The target is a DUF3850 domain-containing protein from *Parvicella tangerina*: MAINKLILISTLVLLYSAYFTQNKSCRIECSSFREGRFVVNRGLENEIIIARSKLYQKDISEEGSELYKIIKVDSCDCYYEMILNSTNNSNSEEKFNEEILVGRIIRIEESYYVMRMSYKSNEDYYLDVEVHRIE

The starting nanobody, numbered sequentially: QVQLQESGGGLVQPGGSLRLSCAASGSVSSIAAMGWYRQVPGKERELVATINHNDRITFADSARGRFTISRGNAKNTVYLQMNNLKPEDTAVYYCWSRSVGLLSRETWGQGTQVTVSS

The two are predicted to dock like this:
Amino acid sequence: MAINKLILISTLVLLYSAYFTQNKSCRIECSSFREGRFVVNRGLENEIIIARSKLYQKDISEEGSELYKIIKVDSCDCYYEMILNSTNNSNSEEKFNEEILVGRIIRIEESYYVMRMSYKSNEDYYLDVEVHRIE
Amino acid sequence: QVQLQESGGGLVQPGGSLRLSCAASGSVSSIAAMGWYRQVPGKERELVATINHNDRITFADSARGRFTISRGNAKNTVYLQMNNLKPEDTAVYYCWSRSVGLLSRETWGQGTQVTVSS
Repeated sequence: MAINKLILISTLVLLYSAYFTQNKSCRIECSSFREGRFVVNRGLENEIIIARSKLYQKDISEEGSELYKIIKVDSCDCYYEMILNSTNNSNSEEKFNEEILVGRIIRIEESYYVMRMSYKSNEDYYLDVEVHRIE
Repeated sequence: QVQLQESGGGLVQPGGSLRLSCAASGSVSSIAAMGWYRQVPGKERELVATINHNDRITFADSARGRFTISRGNAKNTVYLQMNNLKPEDTAVYYCWSRSVGLLSRETWGQGTQVTVSS
């Protein structure tokens, strides 16, 4: 009885692990950055605070704020598609309201990650930003 | 950072033409749109024309039909062809760019004077 239970439990753990490995073929794992508060350009005049939740990301600077609806996230939490939902920004332009903004976490460092931002319609134009978590 | 350098301004008679050029340097891959604004002393800068990363062009009503905006062979150059110029087109013309990003990030050139006078 005890040996059969140990074999069954070990088999289920191995099958569970193999299943998750097969279904999560991720080059990097980004789940720790899925939600939270973050900062770009900390301490500089162009500082941006990012508040990310499951469905929304709010970006806040001295010049205003933008609220994005997160419409797609990949299985590794490394790829985001977002659309502008509202703005409180004196310099905002309506022509970007229909564009899908893509955020791709391309590298994770000890104290920050690098997100490549682009528009889905043409990813040849991009900006890489260093993003730090706020505790 | 992006830096913008304008050229091509000057003095022209009414009905004449000018071509403005703007070259971007630095982080040019981050440029999502480029274009031109103009400013008459004592007034706010106003849009003239833009071209975005998908070659979508926007014109101010005052420029539509007379002005053409285009991109050079490289991503980092934009041209404004101004035809049938009128005295009310007299202004400082500023190259403008906007970066890809979560918030608007604008960069401005130092400006080039266009004077339409007989």

Every structure and binding outcome here is computed, not measured.

What's the likely effect of the binder swaps S29F and H53S? S29, in CDR1, pairs backbones with target Y126. H53, in CDR2, lies against target Y119 and Y125 and hydrogen-bonds to S121 and N122.

Result: Likely a large loss in predicted binding, with no reliable pose. Serine may be too small to replace histidine, though either swap could be responsible.

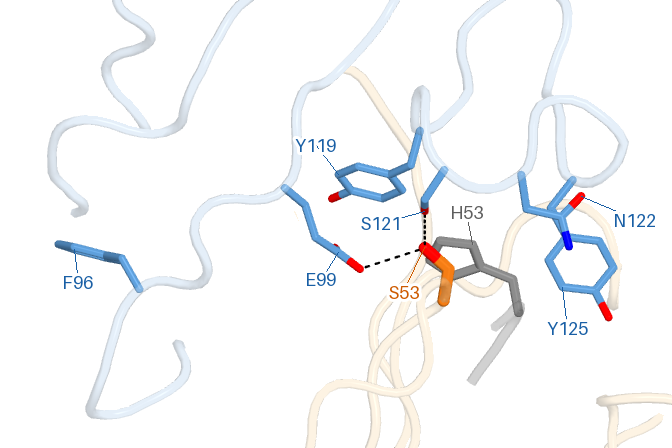
H53S, old side chain gray and new orange, with target Y119, S121 and Y125 in blue. These views use one predicted model apiece and draw its polar contacts as dashes; the text counts only contacts that most of the models share.

Is a candidate with S29N, N54I, S99D and L102S predicted to bind more tightly than the starting parent? S29 pairs with target Y126, and CDR2's N54 hydrogen-bonds to target S121. In CDR3, S99 has no lasting contact, while L102 meets target D59, Y68 and M117.

Result: Yes, it is predicted to bind more tightly and becomes the parent. N29 keeps the backbone pairing, I54 rests against target S121, D99 stays unengaged, and S102 hydrogen-bonds to target D59. A hydroxyl may suit that carboxylate better than leucine does, but no swap is tested alone.

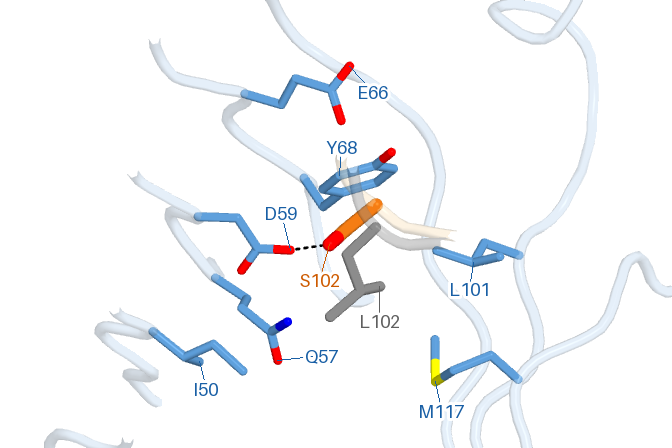
L102S with target D59, E66 and Y68.

Would N52Y, I54D, R98P and R105L help or hurt the modelled interaction? In CDR2, N52 grazes target F96 and I54 touches target S121. In CDR3, R98 leans on target F96 and R105 brushes target N46.

Result: They are predicted to hurt badly, leaving no dependable complex. Among several possible causes, proline may distort CDR3.

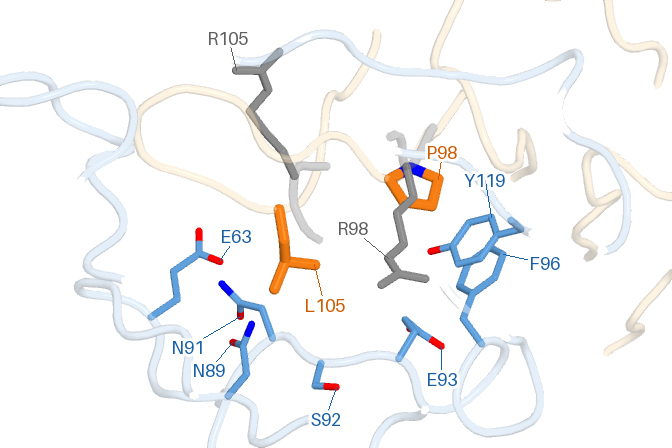
R105L and R98P overlaid on the parent's pose, with target E93 and F96.

What do S30T and V100M do to predicted binding? CDR1's S30 pairs backbones with target Y126 and touches L127. CDR3's V100 sits against target M117, S118, Y119 and Y125.

Result: They sharply weaken predicted binding, and the pose becomes uncertain. Both add bulk where room may be scarce.

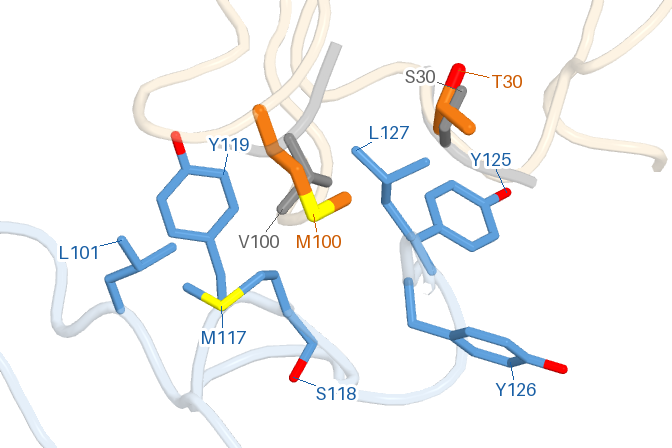
V100M and S30T with target M117, Y119 and Y126.

What's the likely effect of A33E, T50G, I54Q and S104G? CDR1's A33 touches target F96, CDR2's T50 hydrogen-bonds to target K95, and I54 meets target S121. CDR3's S104 has no regular partner.

Result: Likely a large loss, without a trustworthy pose. A charge beside the aromatic ring could be costly, as could the flexibility of added glycines.

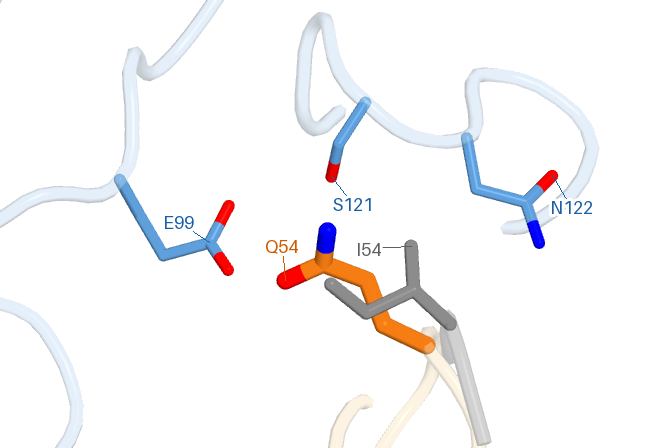
I54Q with target E99, S121 and N122.

Is the candidate with S102Y and E106Y, both in CDR3, expected to bind more tightly than the parent? S102 hydrogen-bonds to target D59 and touches Y68, while E106 sits near the similarly charged target E93.

Result: No, it is expected to bind less tightly. Y106 hydrogen-bonds to the backbone of target N91, but Y102 only grazes target E66, and T50 loses its bond to target K95. These losses may outweigh any relief of charge repulsion.

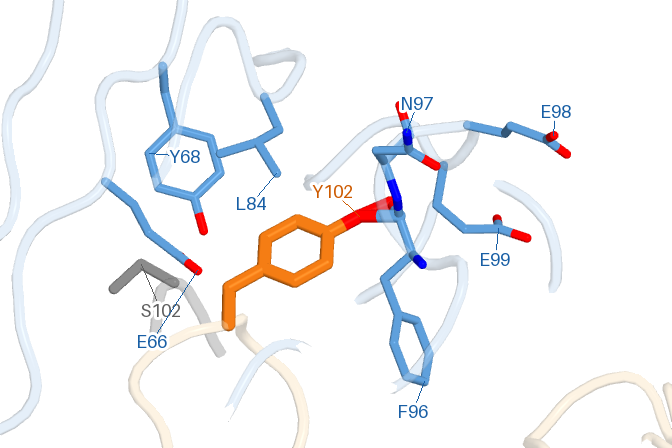
S102Y with target E66 and Y68.

Would I31M and R105F help or hurt? CDR1's I31 lightly touches target Y125, as R105 does target N46.

Result: They are predicted to help, and this candidate becomes the parent. Both new side chains keep those faint contacts, while binder L103 now also reaches target G64. The contacts do little to explain the gain.

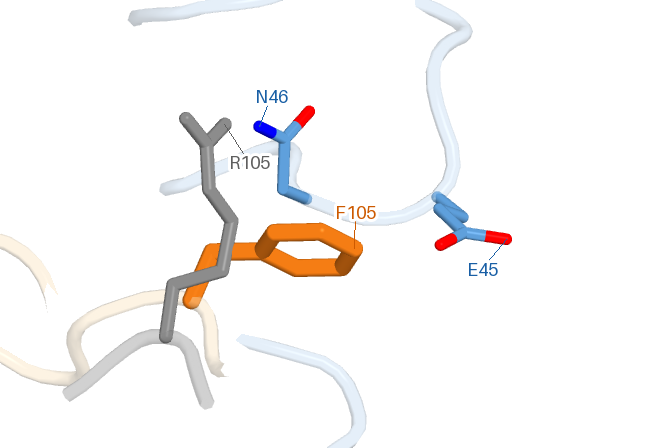
R105F with target E45 and N46.

What do S30Y and A32D do to modelled binding? S30 pairs with target Y126 beside L127, and its CDR1 neighbour A32 nestles against target F96 and Y119.

Result: They greatly weaken modelled binding, and no convincing pose emerges. Aspartate may be hard to bury against aromatic rings, and tyrosine may crowd the backbone pairing.

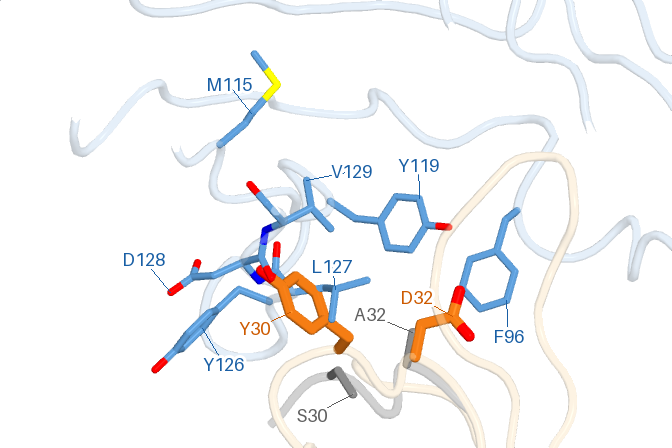
A32D and S30Y overlaid on the parent's pose, with target F96, Y119 and Y126.

What's the likely effect of H53K and S102N? H53 sits among target F96, E99, Y119 and Y125, hydrogen-bonding to S121 and N122. S102 hydrogen-bonds to target D59 and E66.

Result: Likely a large loss, with the binder's placement unresolved. Both replacements are polar, but they may lack the shapes these hydrogen bonds require.

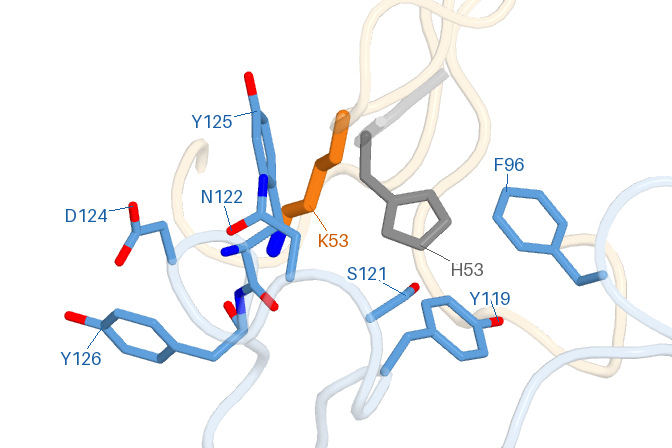
H53K overlaid on the parent's pose, with target Y119, S121 and Y125.

Is the candidate with G101Q and F105L predicted to bind more tightly than the parent? The backbone of CDR3's G101 hydrogen-bonds to target Y119, and F105 skims target N46.

Result: No, it is expected to bind far less tightly and has no reliable pose. A side chain at binder position 101 may disturb a loop shape that glycine permits, though F105L could contribute.

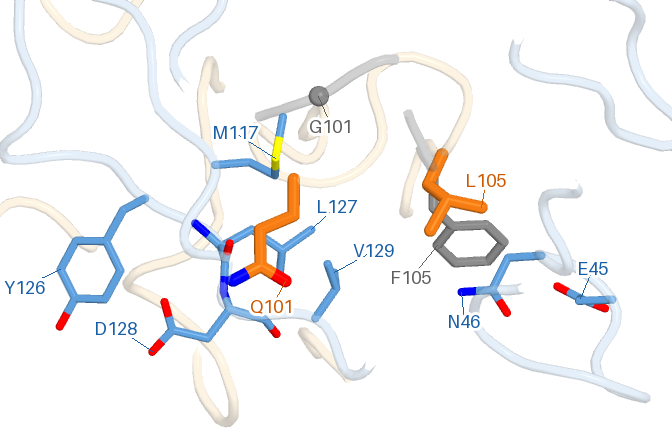
G101Q and F105L overlaid on the parent's pose, with target N46, M117 and L127.

Would S30H and H53Y help or hurt? S30 meets target Y126 and L127, while H53 hydrogen-bonds to target S121 from its niche beside Y119 and Y125.

Result: They are predicted to hurt severely, giving no credible complex. Either larger residue could overfill its site.

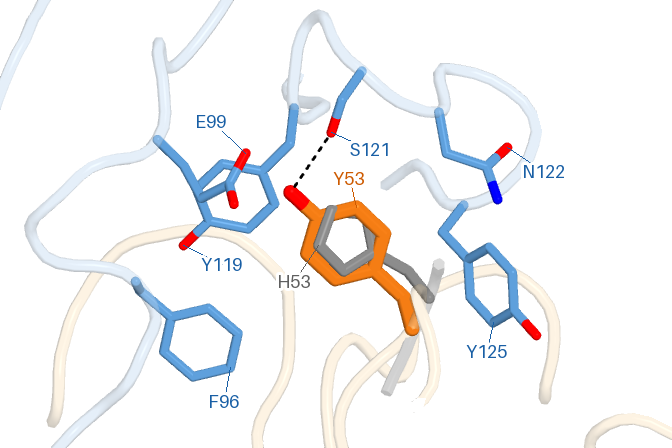
H53Y with target F96, Y119, S121 and Y125.

What do I57L and F105R do to computed binding? CDR2's I57 makes no persistent contact, and F105 just reaches target N46.

Result: They strengthen predicted binding, and this candidate becomes the parent. R105 hydrogen-bonds to target N46, and the binder's framework R71 gains a bond to target Y125. These bonds may help, but an earlier candidate improves while losing R105, so arginine alone cannot take the credit.

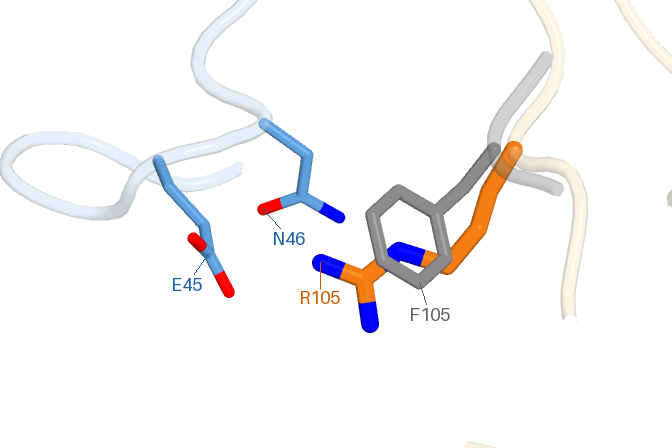
F105R with target E45 and N46.

What's the likely effect of G101L and E106L? G101 bonds through its backbone to target Y119, and E106 now hydrogen-bonds to target S92.

Result: Likely a large loss. Binder L101 reaches target M117, L127 and V129, and L106 touches target N91, but the pose shifts. Despite further new contacts, N29 and S30 each lose a hydrogen bond to target Y126, and A32 leaves target F96. Making room for leucine at 101 may pry CDR1 away.

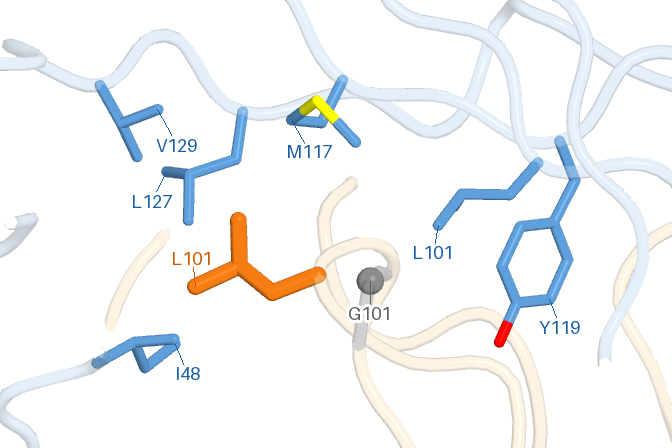
G101L with target M117, L127 and V129.

Is the candidate with N29L and R98N expected to bind more tightly than the parent? N29 hydrogen-bonds to target Y126 through both backbone and side chain. R98 bonds to the backbone of target E94 and lies against F96.

Result: No, it is predicted to bind far less tightly, with no settled pose. Leucine's side chain cannot hydrogen-bond, and asparagine probably lacks arginine's reach.

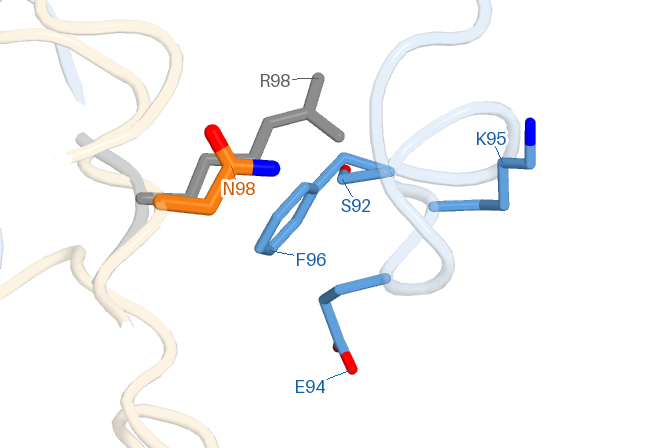
R98N overlaid on the parent's pose, with target E94 and F96.

Would N29S and S102L help or hurt? N29 hydrogen-bonds to target Y126, and S102 to target D59 and E66.

Result: They are predicted to hurt greatly, leaving the pose in doubt. Lost side-chain hydrogen bonds are a plausible cause. Yet both swaps restore residues that make contacts in the starting design, so the surrounding sequence probably matters too.

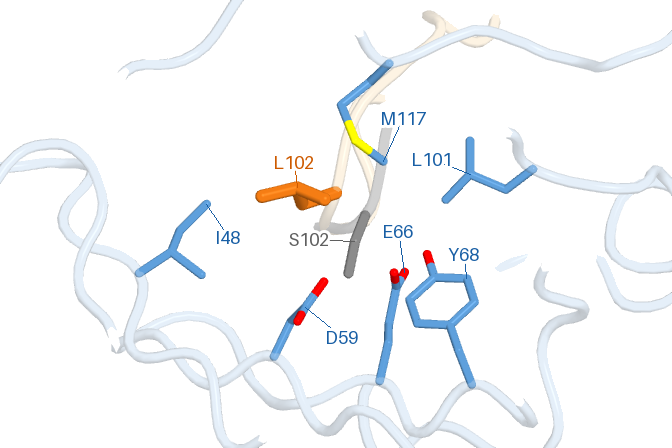
S102L with target D59, E66 and Y68.

The best design carries S29N, I31M, N54I, I57L, S99D and L102S, and is predicted to bind far better than the start: QVQLQESGGGLVQPGGSLRLSCAASGSVNSMAAMGWYRQVPGKERELVATINHIDRLTFADSARGRFTISRGNAKNTVYLQMNNLKPEDTAVYYCWSRDVGSLSRETWGQGTQVTVSS

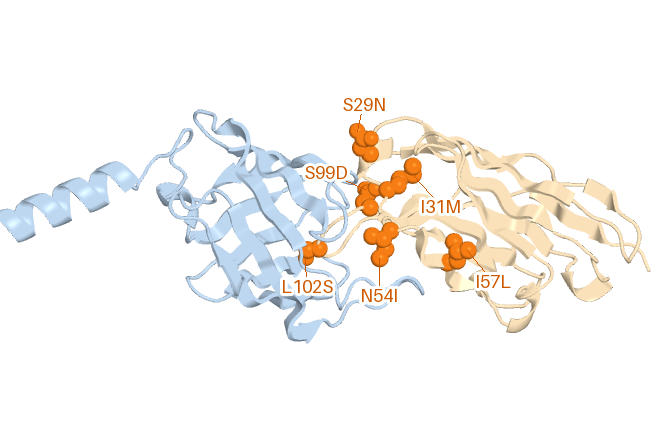
The final complex, target pale blue and binder pale orange, with side chains that differ from the start as orange spheres.

The predictions favor a binder that pairs backbones with target Y126 through its N29 and S30, and meets the aromatic patch of target F96, Y119 and Y125 with a small A32, a hydrogen-bonding H53 and a compact, nonpolar V100. Elsewhere in CDR3, they favor a long R98 reaching target E94, glycine at 101, a small hydroxyl at 102 for target D59 and E66, and leucine at 103 lying across target I48, S61 and E66. Binder position 105 accepts arginine or phenylalanine.

They disfavor extra bulk at binder positions 30 and 100–102, acidic residues at 32 or 33, and the replacements tried for H53 and R98. Because every candidate combines swaps, each of these preferences remains an inference.